# A helical minibinder against an NlpC/P60 domain

Let's begin with the starting design, a 64-residue minibinder that laid two helices against an NlpC/P60 domain-containing protein from Gemmatimonadota.

The binder began as: MSVTKAEIARAKKILATILAALKKMADSSDDDDDDEREQLIEAIKDLEEEIARLDRLEKEAEER

The target, possibly one domain of the full protein, was: MWGGTQDNGFDCSGLIQYAYGQHGIRLPRMSRDQAHAGAEVTPVADALRPGDILLFSARPGAGVTHVGLYVGELKFIHSSNRGVKLSRLDPADPEGAYWLDRWVGARRVIP

The predicted pose of the binder on its target:
């Protein structure tokens, strides 16, 4: 995991793996494998809990290509090659519409 | 199914771990990329606000 250290930043699934790993919840390194971790959560806003893993697909048929961590209030934290940020799942927000269009699943790994 | 106090507490711990990592990144960030550092600082502020919100929700669940 040479390029994925804290000093060099995190990719999307590395951030999730790191955070949960510090608390004894071991997750796979790759987003496509995290897509099967824990229990399935219906990908609708009302079903989400803080800590749920959000699963995104960049395009139809690509499988899960991006993940984020839901923090509540239609917000999630995630990392890309450009850095870590909080983004929204609110359709009234232009960025929120982008993520809602790509949202394909959610997983709950907190017992 | 309502969110329990225990579920909120565990989520807060996960988010606090991310917050600590972001703060370390901000303290050691390269001065050559001010835009990325500004985004990191904004993410820290936003995450602190969300953790504070969860802390309040936890206290409200406790008072019932």
């Amino acid at each position: 995991m040479w390029g994925g250290t804290q000093d060099n930043g995190f990719d999307c699934s590395g951030l999730i793996q790191y955070a949960y790993g510090q608390h004894g919840i071991r997750l796979p390194r790759m987003s496509r494998d995290q897509a099967h971790a824990g229990a399935e959560v219906t990908p609708v806003a009302d079903a989400l809990r803080p800590g749920d893993i959000l699963l995104f697909s960049a395009r139809p048929g690509a499988g899960v290509t991006h993940v984020g961590l839901y923090v509540g209030e239609l917000k999630f934290i995630h990392s890309s090659n450009r850095g870590v940020k909080l983004s929204r799942l609110d359709p009234a927000d232009p960025e929120g519409a982008y993520w809602l269009d790509r949202w394909v699943g959610a997983r709950r790994v907190i017992p | 199914m309502s969110v329990t106090k225990a579920e909120i507490a565990r989520a807060k711990k996960i988010l606090a771990t991310i917050l600590a990592a972001l703060k370390k990144m901000a303290d050691s960030s390269d001065d050559d990329d001010d835009d990325e550092r500004e985004q990191l600082i904004e993410a820290i502020k936003d995450l602190e606000e969300e953790i504070a919100r969860l802390d309040r929700l936890e206290k409200e669940a406790e008072e019932r």

On helix 1, the binder's Leu15, Ile18 and Leu22 covered a hydrophobic patch that included target Val71, Ile77 and Val84. Helix 2 added Leu47 to that patch, with salt bridges alongside. All structures and binding effects came from a model and its scoring of the interface, not from measurement.

## The hydrophobic centre and its polar rim

The first trial made two substitutions in the binder, Leu22→Met and Glu50→Met, and predicted binding was essentially unchanged. Met22 kept the contact with target Val84 and added Ile77. Met50 exchanged a salt bridge to target Lys75 for packing against Val71, Gly72 and Glu73, perhaps an even trade. The starting design remained the running best.

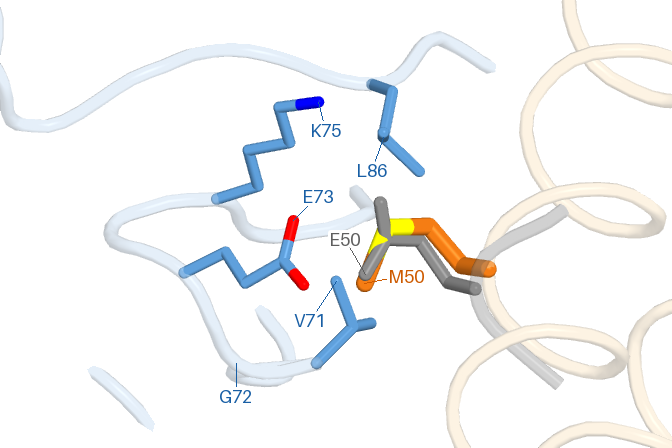
Glu50→Met, with the old side chain gray, the new one orange, and target residues including Val71, Glu73 and Lys75 blue. Each close-up shows one of several predicted models, with close polar atoms joined by dashes; the text counts only contacts that most of the models share.

Next came Leu47→Trp, a far poorer predicted binder. Leucine had rested on target Ile77, and with tryptophan the binder could not be placed reliably. The indole was probably too bulky for this spot.

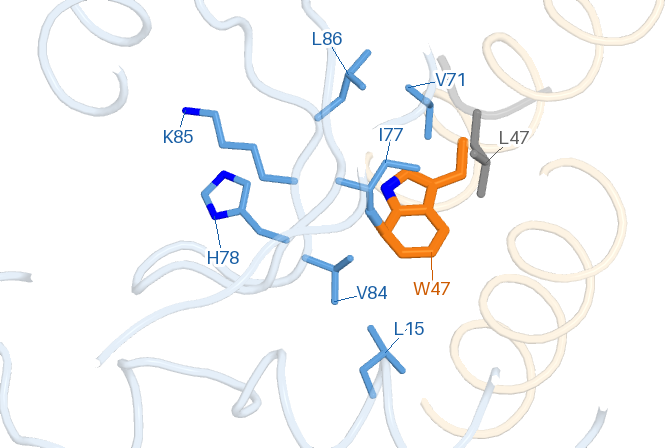
Leu47→Trp among target Val71, Ile77, Val84 and Leu86.

With Thr17→Asp and Asp46→Asn, predicted binding was greatly reduced. Thr17 had hydrogen-bonded to target His23 and touched Tyr18 and Gln22, while the binder's Asp46 only grazed target Leu86. A charge at the closely packed position 17 is the likelier cause, but the changes came together and yielded no trustworthy structure.

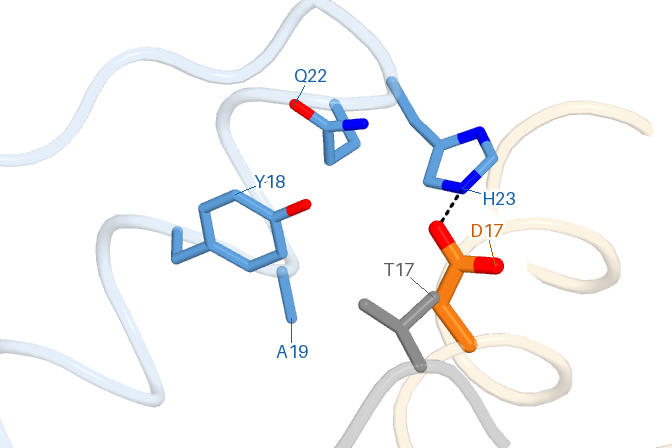
Thr17→Asp beside target Tyr18, Gln22 and His23.

The pair Leu22→Val and Arg53→Asp was inferior by the score. Valine still reached target Val84, as leucine had. On helix 2, however, the salt bridge from Arg53 to target Glu73 gave way to neighbouring negative charges, which presumably repelled each other.

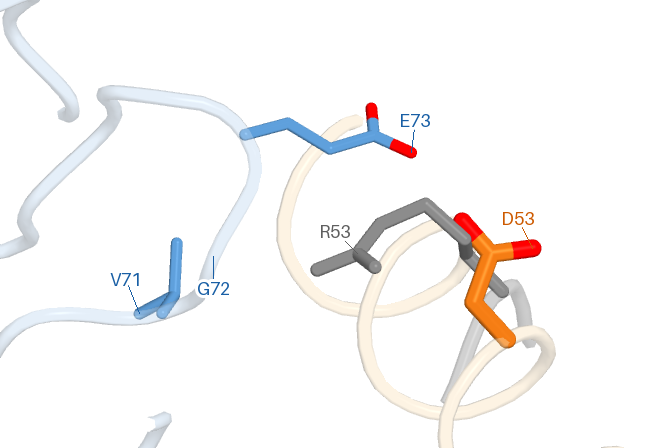
Arg53→Asp with target Val71, Gly72 and Glu73.

Ile14→His, in helix 1, reduced predicted binding. Histidine kept isoleucine's contact with target Tyr20, reached Leu69 and hydrogen-bonded to His23. But the binder's Thr17 lost its own bond to that residue, so the design may have put a polar ring in a hydrophobic spot for no net gain in hydrogen bonding.

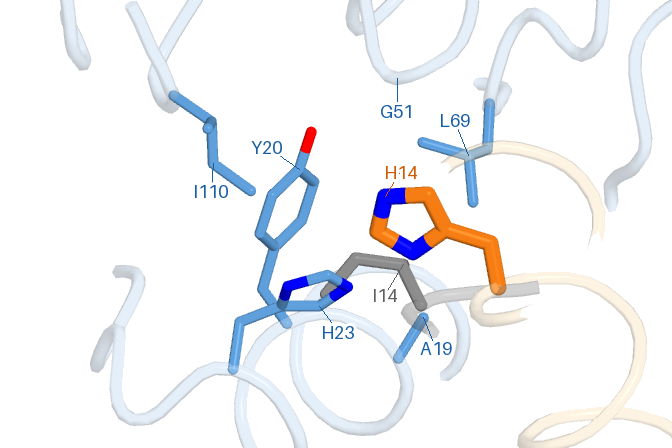
Ile14→His near target Tyr20, His23 and Leu69.

What about Arg53→Asp alone? It was a poorer predicted binder. Again an acid faced target Glu73 in place of a salt bridge, and this charge reversal could account for the earlier pair's loss without involving Val22.

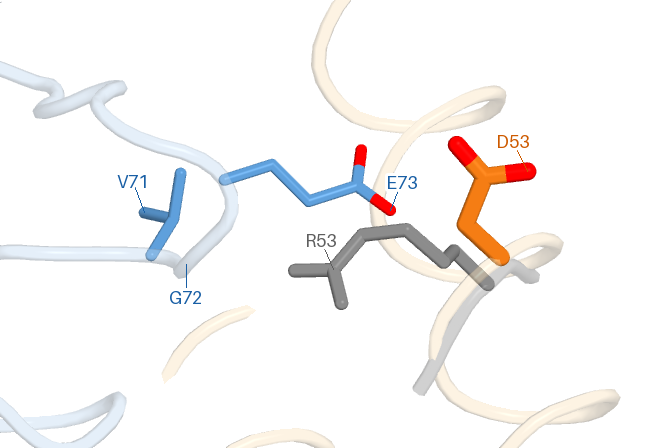
Arg53→Asp as a single substitution, beside target Val71, Gly72 and Glu73.

## The binder's N-terminus and loops

Val3→Met and Asp32→Ser together gave a far better predicted binder. Neither original loop residue had held a lasting contact with the target, and Ser32 made none either. The longer Met3 reached target Gly72 and Glu73, while the binder's Ala11 left target Pro50. Methionine's added packing is a plausible explanation, though it was never tested alone. Both substitutions went into the running best.

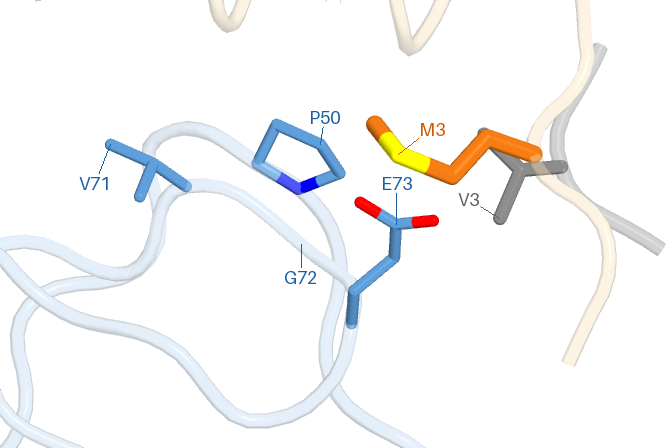
Val3→Met near target Gly72 and Glu73, with the old binder laid onto the new pose.

On that background, Met1→Ser improved predicted binding and was carried forward too. The binder's Met1 had only brushed target Glu73 and Leu74, and serine found no stable partner. Elsewhere, Ile14 lost a contact with target Leu69. These contacts do not explain the gain.

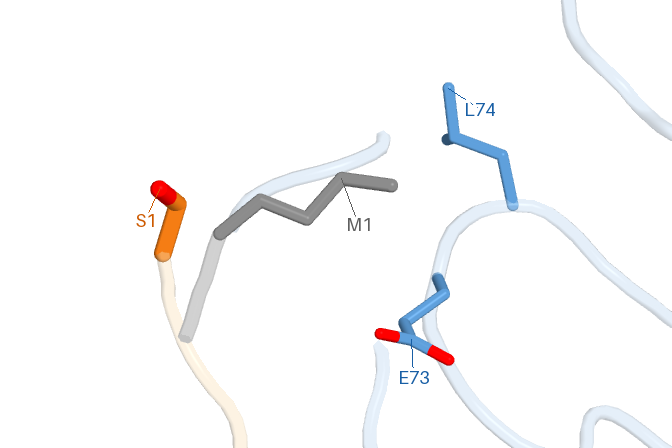
Met1→Ser beside target Glu73 and Leu74.

## The target's aromatic edge and the strand beside helix 2

Combining Ala21→Ile with Ala43→Leu left the design inferior to the running best by the score. Ile21 lay against target Phe10 and Tyr18, as alanine had, while Leu43 extended the old contact with target Val84 to Lys85 and Leu86. The binder shifted, perhaps to accommodate the bulk, and its Met3 moved from target Gly72 and Glu73 to Arg49 and Pro50.

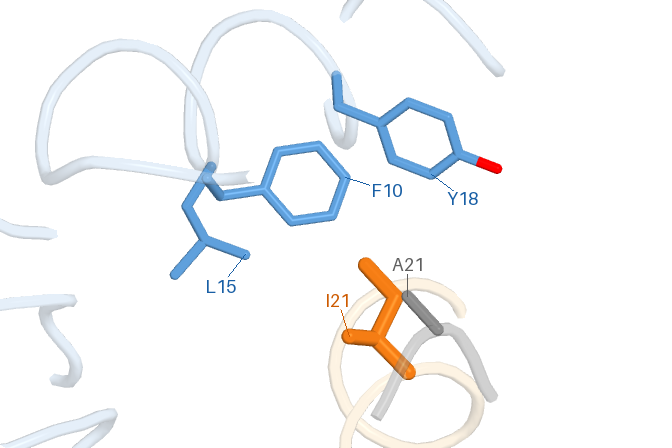
Ala21→Ile facing target Phe10, Leu15 and Tyr18.

Predicted binding held level with Ser2→Pro and Met25→Arg. Position 2 stayed clear of the interface. Position 25 gave up target Phe10 but met Asn8 and hydrogen-bonded to its backbone, so a polar contact may have compensated for a hydrophobic one.

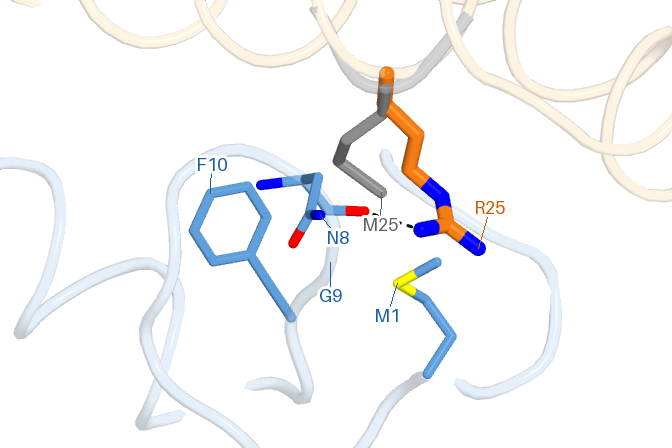
Met25→Arg near target Asn8, Gly9 and Phe10.

Taken alone, Ala21→Ile left predicted binding about the same. Isoleucine added target Leu15 to alanine's partners, Phe10 and Tyr18. Notice that the binder shifted here too, with the same relocation of Met3, so that movement was not necessarily costly.

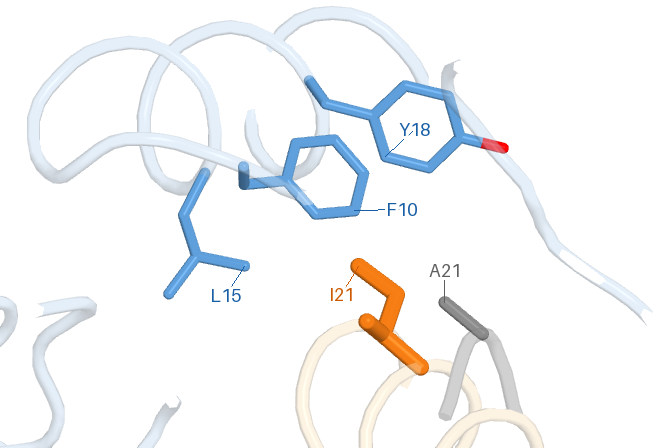
Ala21→Ile as a single substitution, with target Phe10, Leu15 and Tyr18.

The other half of that pair, Ala43→Leu, made a poorer predicted binder by itself. Leucine again spread from target Val84 onto Lys85 and Leu86, and the binder moved. This points to position 43 as the source of the pair's loss. A small side chain may let helix 2 sit closer to the target's strand.

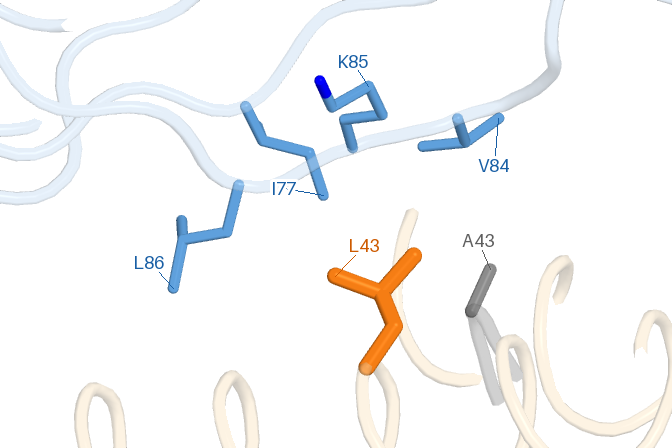
Ala43→Leu against target Val84, Lys85 and Leu86.

One residue away, Glu42→Asp made no real difference to predicted binding. Neither acid engaged the target consistently, so shortening the side chain probably had little to disturb.

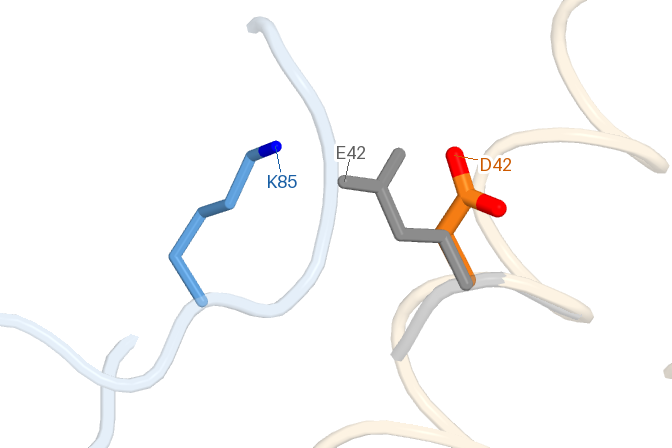
Glu42→Asp shown with target Lys85.

## Around target Pro50, Val71 and Glu73

Back on helix 1, Ala11→Val with Ile14→Leu reduced predicted binding. In the running best, both original residues touched target Val71. Val11 kept that contact and added target Pro50, while Leu14 turned to target Ala19, Tyr20 and Leu69. The binder's Arg10 lost its packing against target Pro50, as did Lys13 against target His23. Both replacements were hydrophobic, which suggests a problem of shape, though we cannot say at which position.

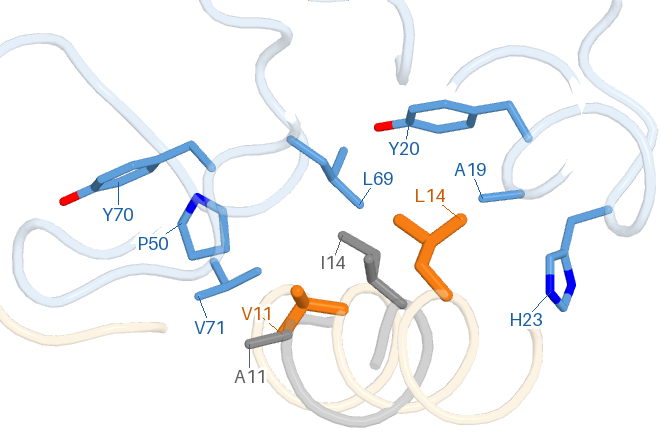
Ile14→Leu and Ala11→Val among target Tyr20, Pro50, Leu69 and Val71.

Glu50→Ile with Arg53→Asp was on a par with the running best by the score. Both salt bridges disappeared: Ile50 lay against target Val71 and Lys75, and Asp53 faced the like-charged target Glu73 as the binder shifted. Recall that Asp53 had been costly in the starting design. New packing, or removing Glu50's negative charge from near target Glu73, may have offset that cost, although the background had also changed.

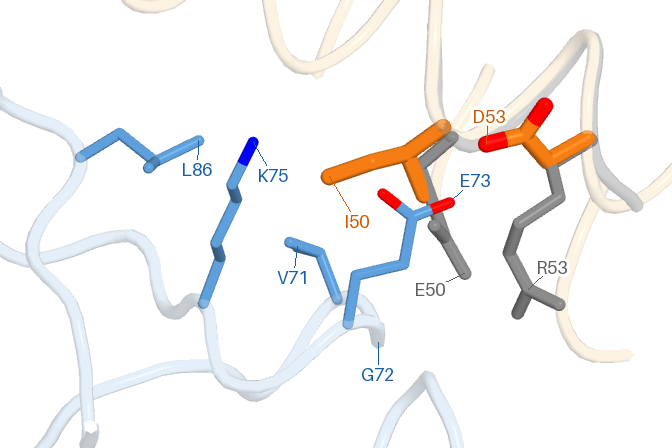
Glu50→Ile and Arg53→Asp near target Val71, Glu73 and Lys75, with the old binder laid onto the new pose.

After Leu15→Val and Glu42→Lys, predicted binding was much as before. The shorter Val15 held on to target Val71 but no longer reached Ile77, and position 42 remained unengaged. Gains elsewhere, including a hydrogen bond from the binder's Arg10 to the backbone of target Pro111, may have balanced the loss.

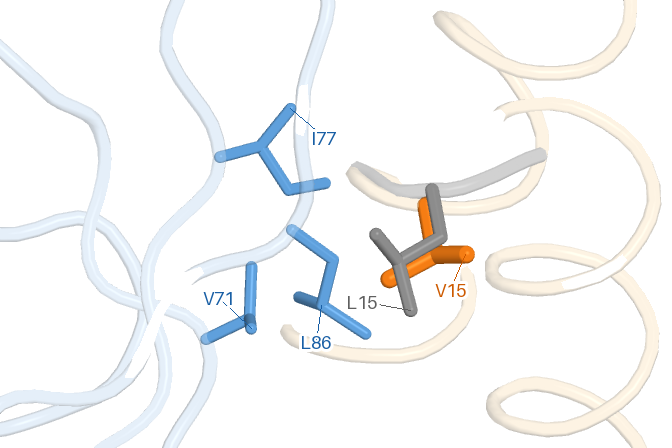
Leu15→Val beside target Val71, Ile77 and Leu86.

Ala11→Glu produced a far poorer predicted binder. Alanine had sat against target Val71, whereas glutamate met Pro50 and hydrogen-bonded to the backbone of Gly51. The binder moved, pulling Met3 off target Gly72 and Glu73, and Glu7 off target Pro50. The new bond probably could not repay the cost of putting a long, charged side chain in a snug nonpolar site.

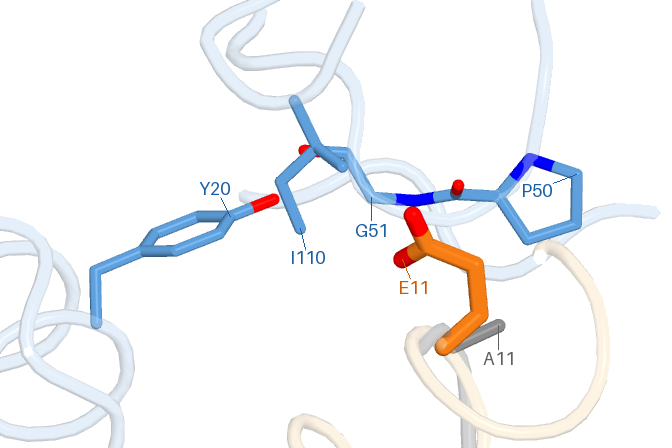
Ala11→Glu near target Pro50 and Gly51, with the old binder laid onto the new pose.

The trial of Ala21→Met and Arg53→Tyr left predicted binding roughly unchanged. Met21 kept target Tyr18, but both it and the binder's Met25 lost target Phe10. Tyr53 replaced the salt bridge to target Glu73 with a hydrogen bond and packing, suggesting that a neutral donor could also serve there.

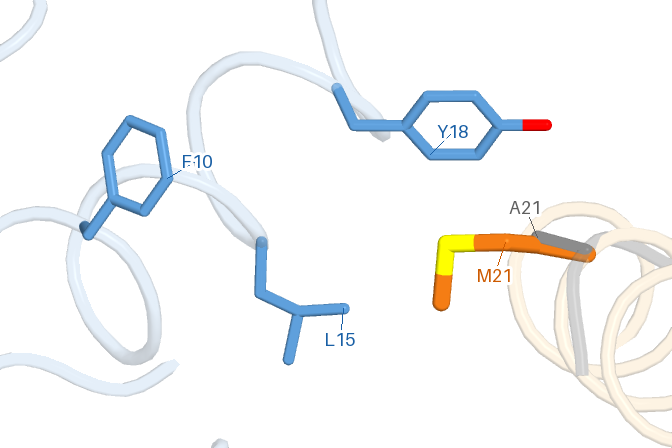
Ala21→Met with target Phe10, Leu15 and Tyr18.

Ile14→Trp was neither superior nor inferior by the score. Where isoleucine had touched target Val71, the indole spread across Ala19, Tyr20, His23, Gly51, Leu69 and Ile110. Meanwhile the binder's Arg10 lost target Pro50 and Ile110, and its Leu15 lost target Ile77. There was apparently room for a large ring, but at its neighbours' expense.

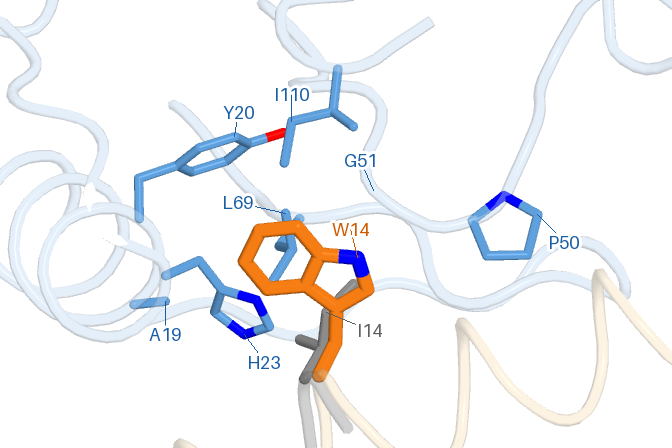
Ile14→Trp among target Tyr20, His23, Leu69 and Ile110.

## The interface as a whole

The best design overall carried Met1→Ser, Val3→Met and Asp32→Ser. It was a far better predicted binder than the start, and its interface was modelled with confidence.

Its sequence was: SSMTKAEIARAKKILATILAALKKMADSSDDSDDDEREQLIEAIKDLEEEIARLDRLEKEAEER

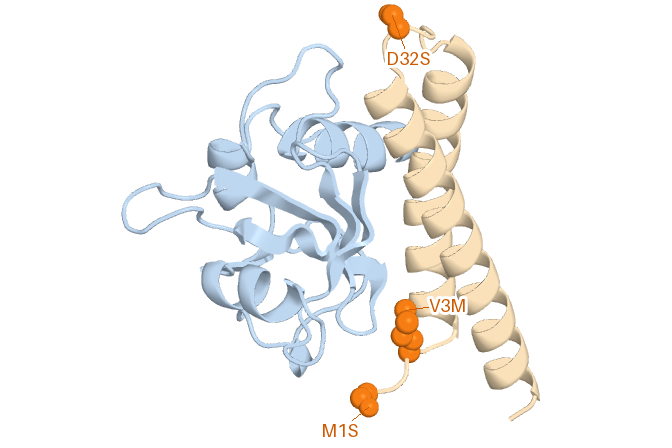
The final complex, with the target pale blue, the binder pale orange, and side chains that differ from the start as orange spheres.

So what does this target want? The predictions favor a hydrophobic centre, with binder Leu15, Ile18, Leu22 and Leu47 covering target Val71, Ile77 and Val84. Around it, they favor alanine at binder positions 11 and 43, a hydrophobic residue such as isoleucine or tryptophan at 14, and keeping Thr17 as a hydrogen-bond partner for target His23. Target Glu73 appears suited to a positive charge or hydrogen-bond donor at binder position 53. At the N-terminus, they favor Ser1 and probably Met3, whose gain came jointly with Ser32. Binder positions 21, 25, 42 and 50 look more permissive.

The predictions argue against tryptophan at 47, leucine at 43, glutamate at 11 and histidine at 14. They also disfavor aspartate at 53 while Glu50 remains, Val11 paired with Leu14 and, less certainly, aspartate at 17. Enlarging side chains within the helical interface never improved predicted binding, so the predictions favor preserving that fit and looking for gains at its edge.